Antibody variants against a Streptomyces MazF family protein

An arginine on a short helix marks this site on a MazF family transcriptional regulator from Streptomyces. It shares the helix with a valine and two alanines, and two more arginines and several acidic residues lie nearby. The binder is an antibody Fv. Every verdict on binding here comes from a prediction, and the structures too are computed rather than measured.

Target, possibly one domain of the protein: MKRGDVWSLPDERHVLVVSLSGLDEAYGAVLGLVLHPAGRYPDTAMSVGIDTPIPCTAVAVNLQQLRAVRFAEATHQGTVDPATMARVDQALRAVLDL

Starting Fv: VH: QVQLQESGPGLVKPSETLSLTCTVSGFSISRYYWHWVRQAPGKGLEWLGVIASGGQTSYNTPFTSRLTISVDTSKNQFSLKLSSVTAADTAVYYCARGTTTWLDHWGQGTLVTVSS VL: EIVLTQSPDFQSVTPKEKVTITCRASQSVGIYLHWYQQKPDQSPKLLIKLATTLMSGIPSRFSGSGSGTDFTLTINSLEAEDAATYYCQQDNNGEMTFGQGTKLEIK

Predicted structure:
Amino acid sequence: MKRGDVWSLPDERHVLVVSLSGLDEAYGAVLGLVLHPAGRYPDTAMSVGIDTPIPCTAVAVNLQQLRAVRFAEATHQGTVDPATMARVDQALRAVLDL
Amino acid sequence: QVQLQESGPGLVKPSETLSLTCTVSGFSISRYYWHWVRQAPGKGLEWLGVIASGGQTSYNTPFTSRLTISVDTSKNQFSLKLSSVTAADTAVYYCARGTTTWLDHWGQGTLVTVSS
Amino acid sequence: EIVLTQSPDFQSVTPKEKVTITCRASQSVGIYLHWYQQKPDQSPKLLIKLATTLMSGIPSRFSGSGSGTDFTLTINSLEAEDAATYYCQQDNNGEMTFGQGTKLEIK
Repeated sequence: MKRGDVWSLPDERHVLVVSLSGLDEAYGAVLGLVLHPAGRYPDTAMSVGIDTPIPCTAVAVNLQQLRAVRFAEATHQGTVDPATMARVDQALRAVLDL
Repeated sequence: QVQLQESGPGLVKPSETLSLTCTVSGFSISRYYWHWVRQAPGKGLEWLGVIASGGQTSYNTPFTSRLTISVDTSKNQFSLKLSSVTAADTAVYYCARGTTTWLDHWGQGTLVTVSS
Repeated sequence: EIVLTQSPDFQSVTPKEKVTITCRASQSVGIYLHWYQQKPDQSPKLLIKLATTLMSGIPSRFSGSGSGTDFTLTINSLEAEDAATYYCQQDNNGEMTFGQGTKLEIK
């Protein structure tokens, strides 16, 4: 799994992978943001609107570990564009005080 | 339509390995997630672990050193092995289908007693 | 480990009354809390997934509510067949845990 990938999980979650690519193979887990439907959150320093691959909002405070087994039946929806990932990066730096 | 059935010995001696098989009918085991859950007599439910359709496993932390879950796609079955059993492992053992989050189909359960 | 604490442990109830069972999580599980019914000598049966979604074939007298740490299962007009043990369950942090159970008996 790569950083910037969006996956739809069998438990009806959509997840943006934000951890180092290949962490699932190395540790059996990734760090992800559980995505919200578009329009629930305004764009802020802590939340980022995403148009592609699916309309949604990434909220940086919702960062969590997800075990790789959760993705075994997941559907890859696509990859967030670099400009949008840069905004996600800024939101993550803000919530992590980096 | 989906049916799960546990099978295996009902009596296991202390220090030996508990071994159970779940036979799945009405659905291919090459999809979804396949769980083991147990219930000691008069007690609540305890999740043991899961095997995903691709063979990837996740085990409840207390069992990581003793538990193996495996799948046999040719027989549409998945299995539980729990090593070094004690009387505390006496329980009804259920197999179940679902996601890693909820369990939508359960077997009937099989009682396994650990006793000399 | 996320601990789920149900209340009450046991309740003796009269038919046709409203029954409320609570489940409290030791930390937030979002909406990823599910309810099961287990009748005597039977396997558990999934009633409600994702806090509020009633499974197909489950009577409409059952409902669920809550998010985060506090969840409720409601049986709006209890029937004799609802005598069972009820469990909440979560898997938000990668390990599935169950509440200790709530046993309902008919007066």

H: and L: mark the antibody's heavy and light chains, each numbered sequentially, and target residues have no prefix. Each mutant is made from and compared with the reference, the best design so far.

1. What comes of glutamate in place of H:Ala52, a CDR-H2 residue that only grazes Val69 and Ala72? Prediction: The mutant is a far poorer predicted binder. It has no reliable modelled placement, but a longer, charged side chain probably fits badly against these nonpolar residues.

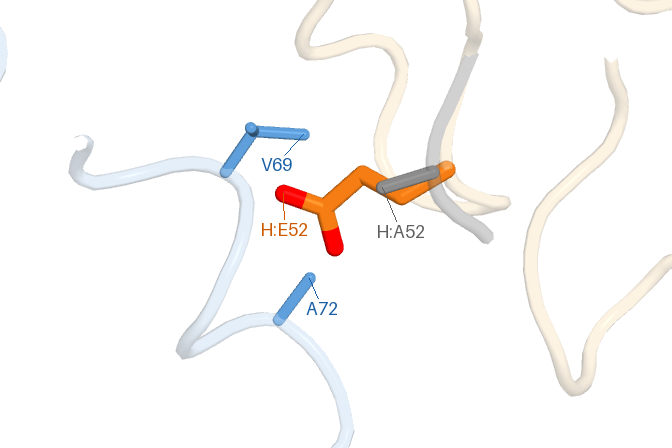
Glutamate (orange) in place of H:Ala52 (gray), overlaid on the reference pose near target residues Val69 and Ala72 (blue). Only one of the repeated predictions is pictured each time, with dashes for its possible hydrogen bonds; only those that persist from model to model count as bonds in the text.

2. In CDR-L3, the backbone of L:Asp91 hydrogen-bonds to Arg70. How does glutamine do in its place? Prediction: By the model, it is much less likely to bind. The pose is uncertain, though losing a negative charge near the target's arginines may be the cause.

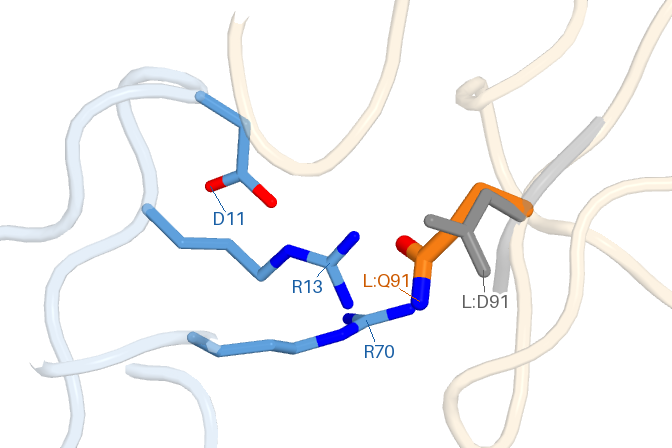
Glutamine in place of L:Asp91, overlaid on the reference pose near Asp11, Arg13 and Arg70.

3. What about histidine in place of H:Tyr33? This CDR-H1 tyrosine lies against Pro10, Val69, Ala72 and Glu73, and hydrogen-bonds to the backbone of Val69, Arg70, Ala72 and Glu73. Prediction: The mutant is predicted to bind far worse. No dependable structure emerges, but the smaller ring presumably cannot span the same contacts.

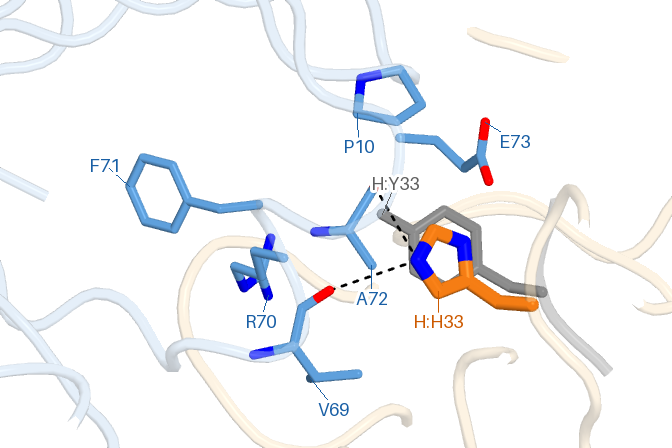
Histidine in place of H:Tyr33, with Pro10 and Val69 through Glu73.

4. Can a larger ring, tryptophan in place of H:Tyr33, take over that packing and those bonds to the target's backbone? Prediction: This is a much poorer predicted binder, with no settled pose. Tryptophan is bulkier and lacks the hydroxyl, so being aromatic seems insufficient.

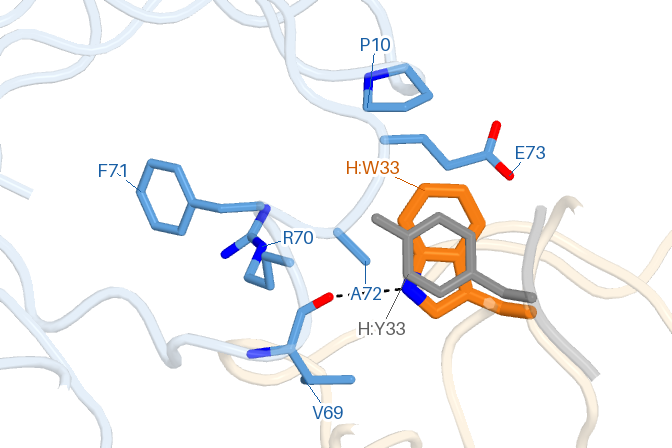
Tryptophan in place of H:Tyr33, with Pro10 and Val69 through Glu73.

5. H:Gln56 in CDR-H2 rests against Val69. What happens with serine in its place? Prediction: The mutant is about as likely to bind, by the model, and the reference stays. Serine just brushes Val69 and Ala72, while the H:Tyr59 backbone gains a hydrogen bond to Arg67. Glutamine's length apparently adds little.

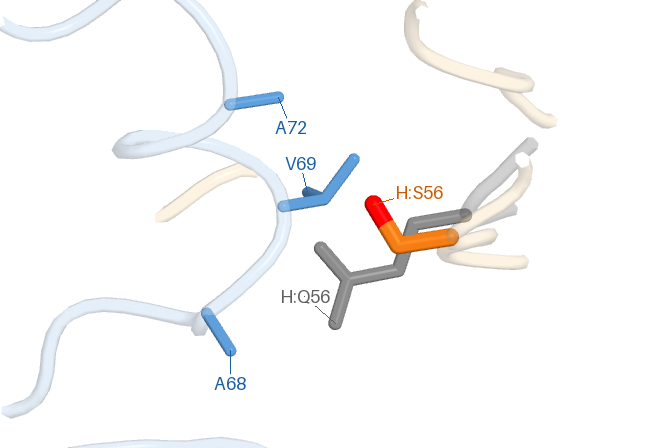
Serine in place of H:Gln56, beside Ala68, Val69 and Ala72.

6. How does methionine fare in place of H:Tyr33, the ring that touches Pro10 and bonds to the helix backbone? Prediction: It is predicted to bind much worse, and its placement is unclear. A flexible, nonpolar chain probably replaces neither the flat ring nor its hydroxyl.

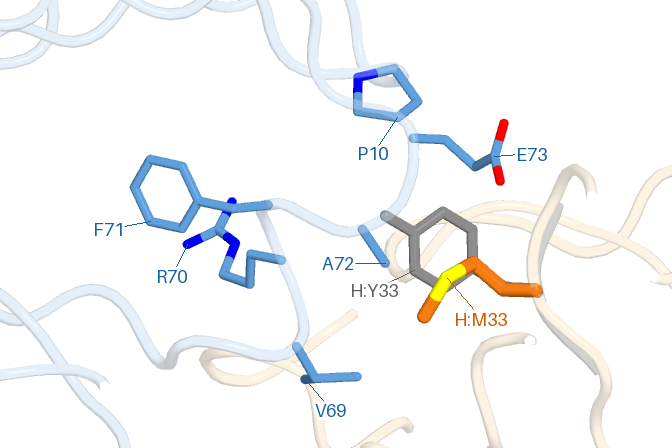
Methionine in place of H:Tyr33, with Pro10 and Val69 through Glu73.

7. In CDR-H3, H:Thr101 touches Asp11 and hydrogen-bonds to it. What does glutamate do in its place? Prediction: The model makes this mutant far less likely to bind and gives no trustworthy pose. Repulsion between glutamate and Asp11 is a plausible reason.

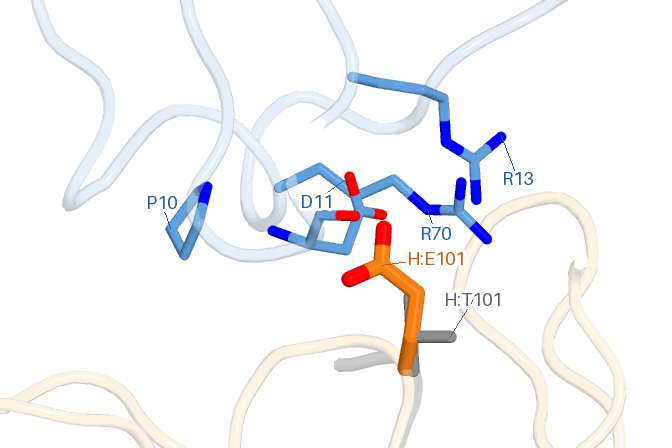
Glutamate in place of H:Thr101, overlaid on the reference pose near Pro10, Asp11, Arg13 and Arg70.

8. What follows from aspartate in place of L:Gly94, a CDR-L3 residue in faint contact with Arg67 and Arg70? Prediction: The mutant is a better predicted binder and becomes the reference. Aspartate forms salt bridges with both arginines, packs against Leu66 and Arg67, and hydrogen-bonds to the Arg67 backbone. The backbones of H:Tyr59, L:Asp91 and L:Asn92 gain bonds to Arg67, Arg13 and Gln64, respectively. Pairing an acid with this basic patch likely steadies the loop.

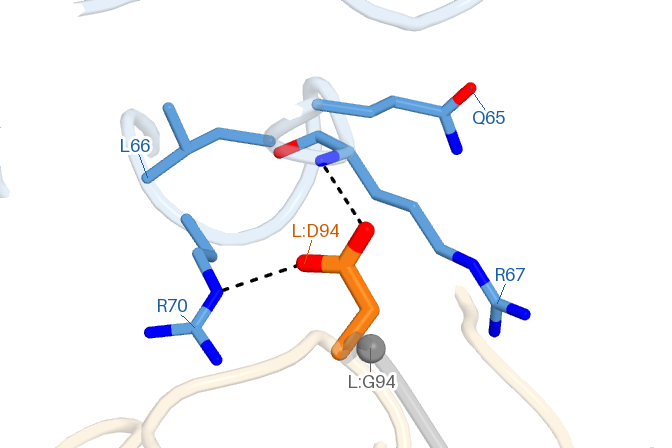
Aspartate in place of L:Gly94, with Gln65, Leu66, Arg67 and Arg70.

9. Nearby, L:Asn92 hydrogen-bonds through its backbone to Arg13 and Gln64. What of aspartate in its place? Prediction: It is predicted to bind about equally well, and the change is not kept. Aspartate only skims Arg13, Gln64 and Arg70, and L:Asp91 and L:Asn93 lose backbone bonds. The added charge finds no salt bridge, which may be why it brings no gain.

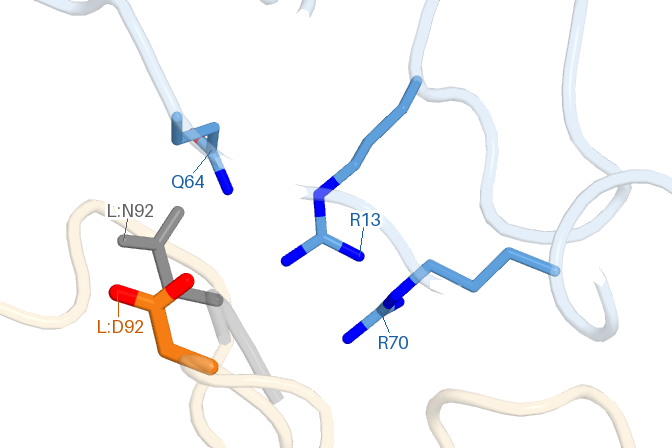
Aspartate in place of L:Asn92, with Arg13, Gln64 and Arg70.

10. With L:Asp94 present, H:Tyr33 lies against Val69, Ala72 and Glu73 and still bonds to the target's backbone. How does histidine do in its place now? Prediction: Again it makes a far poorer predicted binder, without a reliable pose. The light chain's new salt bridges apparently cannot make up for the tyrosine.

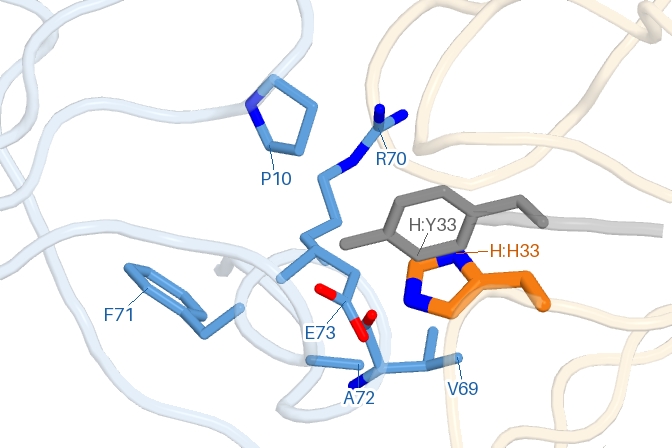
Histidine in place of H:Tyr33, with Pro10 and Val69 through Glu73.

11. What about nonpolar leucine in place of H:Ala52, which lightly touches Val69 and Ala72? Prediction: This mutant is much less likely to bind, by the model. There are no dependable contacts to inspect, but leucine is uncharged, so size may be the trouble.

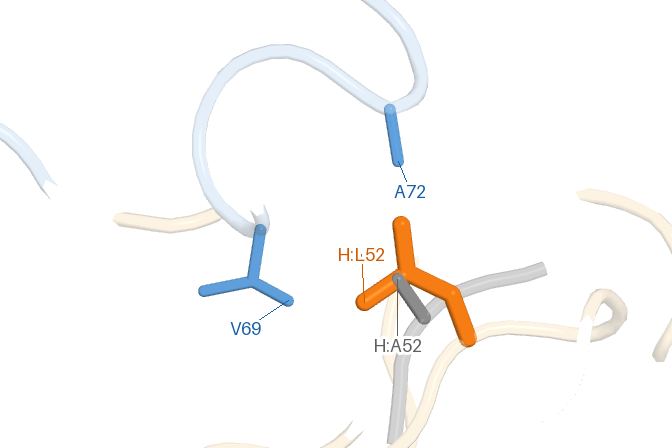
Leucine in place of H:Ala52, overlaid on the reference pose near Val69 and Ala72.

12. L:Asp94 pairs with Arg67 and Arg70 and touches Leu66. What does tyrosine do in its place? Prediction: The mutant is predicted to bind far worse. Tyrosine merely leans on Arg70. The salt bridges vanish, as do hydrogen bonds from H:Thr100, L:Asp91 and L:Asn92, suggesting that this position needs charge more than bulk.

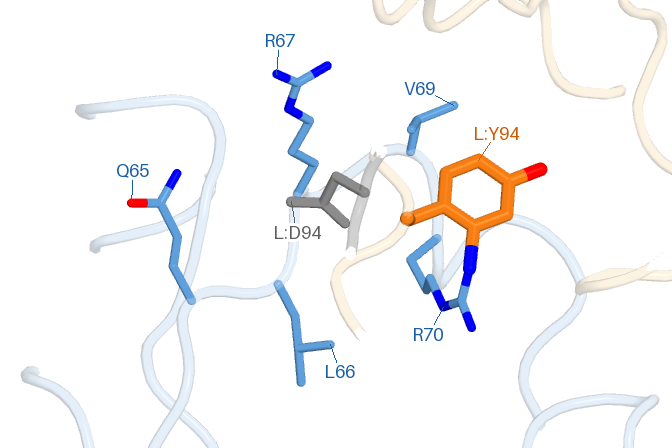
Tyrosine in place of L:Asp94, with Leu66, Arg67, Val69 and Arg70.

13. How does glycine fare in place of L:Asn93, whose backbone in CDR-L3 hydrogen-bonds to Arg70? Prediction: It gives a poorer predicted binder. Glycine bonds backbone to backbone with Arg67 instead, and packing against Asp11 passes from H:Thr101 and H:Trp102 to H:Thr100 and L:Tyr32. A more flexible loop may let the interface shift unfavorably.

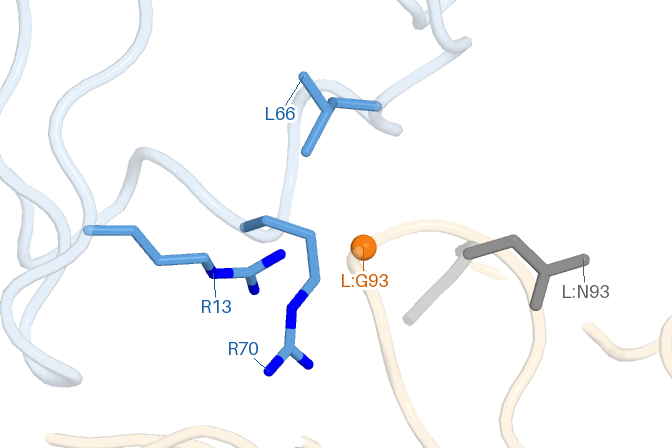
Glycine in place of L:Asn93, with the reference overlaid on the new pose near Arg13, Leu66 and Arg70.

14. H:Gln56 now touches Val69 and hydrogen-bonds to its backbone. What happens with leucine in its place? Prediction: By the model, the mutant is more likely to bind, and it becomes the reference. Leucine sits against both Ala68 and Val69, while a hydrogen bond to Asp11 moves from H:Thr100 to H:Thr101. Covering this nonpolar patch probably offers more than either glutamine or serine does.

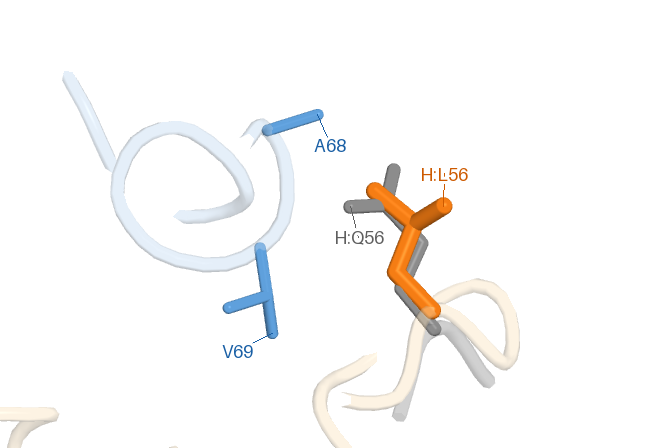
Leucine in place of H:Gln56, beside Ala68 and Val69.

15. What comes of glycine in place of H:Tyr32, a CDR-H1 residue whose backbone hydrogen-bonds to Glu73? Prediction: The mutant is a comparable predicted binder, so the reference stands. The bond survives, and L:Asn92 gains one to Arg13. A contact made through the backbone seems not to need this ring.

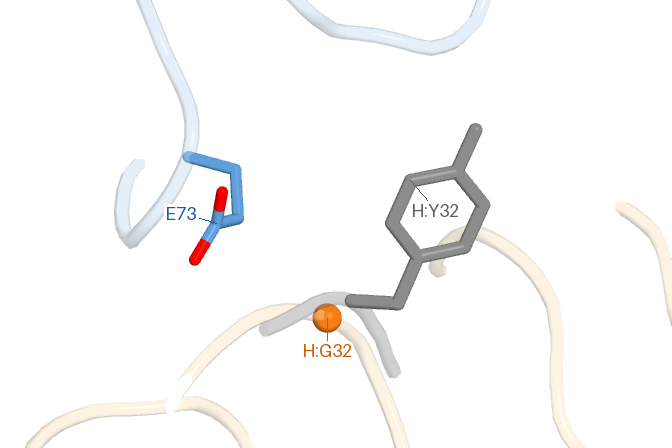
Glycine in place of H:Tyr32, beside Glu73.

16. How does aromatic phenylalanine do in place of H:Ala52, at the fringe of Val69 and Ala72? Prediction: It is predicted to bind much worse, with no clear placement. Taken with glutamate and leucine, this suggests a space too tight for large side chains.

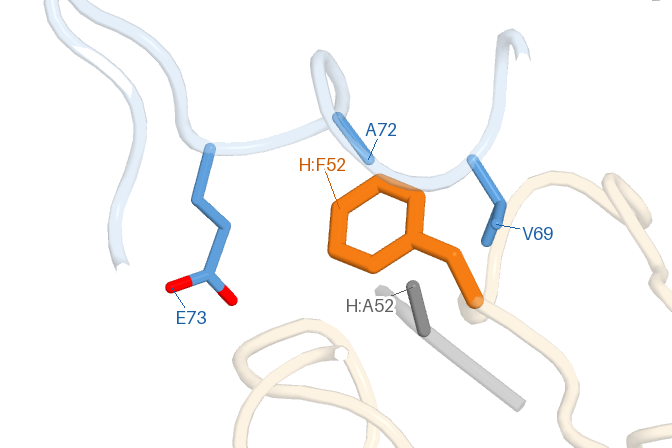
Phenylalanine in place of H:Ala52, with Val69, Ala72 and Glu73.

17. H:Thr101 now rests on Asp11 and hydrogen-bonds to both Asp11 and Arg13. What does serine do in its place? Prediction: The mutant is predicted to bind better, and the change is kept. Serine still touches Asp11 but loses both bonds, while H:Thr100 gains one to Arg70 and L:Asn92 one to Arg13. Removing a methyl group may let the loops settle, though the contacts alone do not explain the gain.

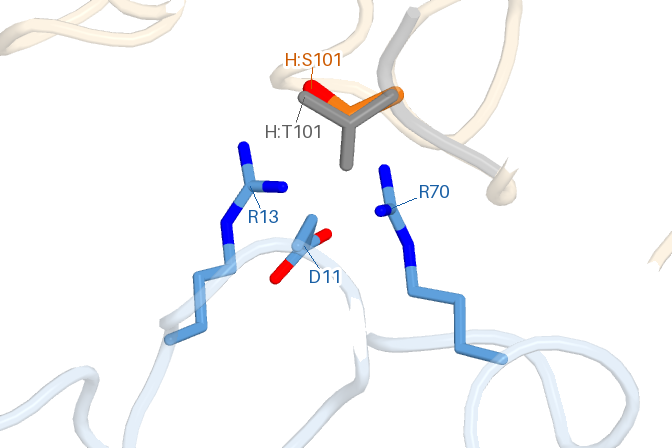
Serine in place of H:Thr101, with Asp11, Arg13 and Arg70.

Which design comes out best? The one carrying L:Asp94, H:Leu56 and H:Ser101 is a far better predicted binder than the start, and its interface is modelled with confidence.

Final Fv: VH: QVQLQESGPGLVKPSETLSLTCTVSGFSISRYYWHWVRQAPGKGLEWLGVIASGGLTSYNTPFTSRLTISVDTSKNQFSLKLSSVTAADTAVYYCARGTTSWLDHWGQGTLVTVSS VL: EIVLTQSPDFQSVTPKEKVTITCRASQSVGIYLHWYQQKPDQSPKLLIKLATTLMSGIPSRFSGSGSGTDFTLTINSLEAEDAATYYCQQDNNDEMTFGQGTKLEIK

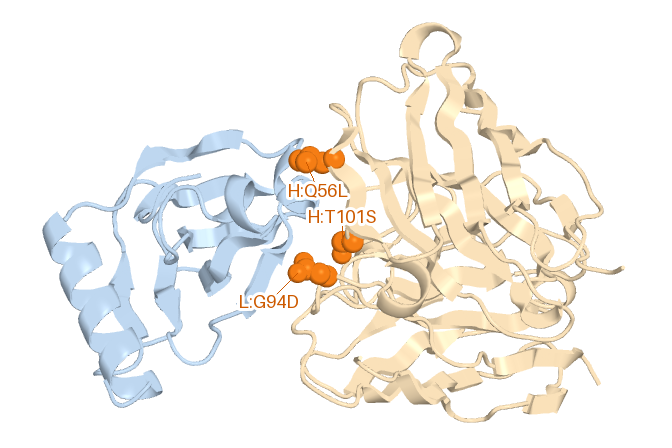
The whole final complex, with the target pale blue, the binder pale orange and the side chains that differ from the start as orange spheres.

What does this target want from a binder? At the helix, the predictions favor H:Tyr33, which combines packing with hydrogen bonds to the backbone of Arg70 and Glu73. They also favor a nonpolar side chain, H:Leu56, over Ala68 and Val69, and a small one, H:Ala52, close by. At the arginines they favor well-placed acids: in the final model L:Asp91 pairs with Arg13 and Arg70, L:Asp94 with Arg70, and the unvaried L:Glu95 with Arg67. Beside Asp11 they favor the small, neutral H:Ser101.

The predictions argue against replacing H:Tyr33, enlarging H:Ala52, putting an acid at H:101, removing the acids at L:91 or L:94, and using glycine at L:93. An extra acid at L:92 or the loss of the H:Tyr32 ring makes little predicted difference.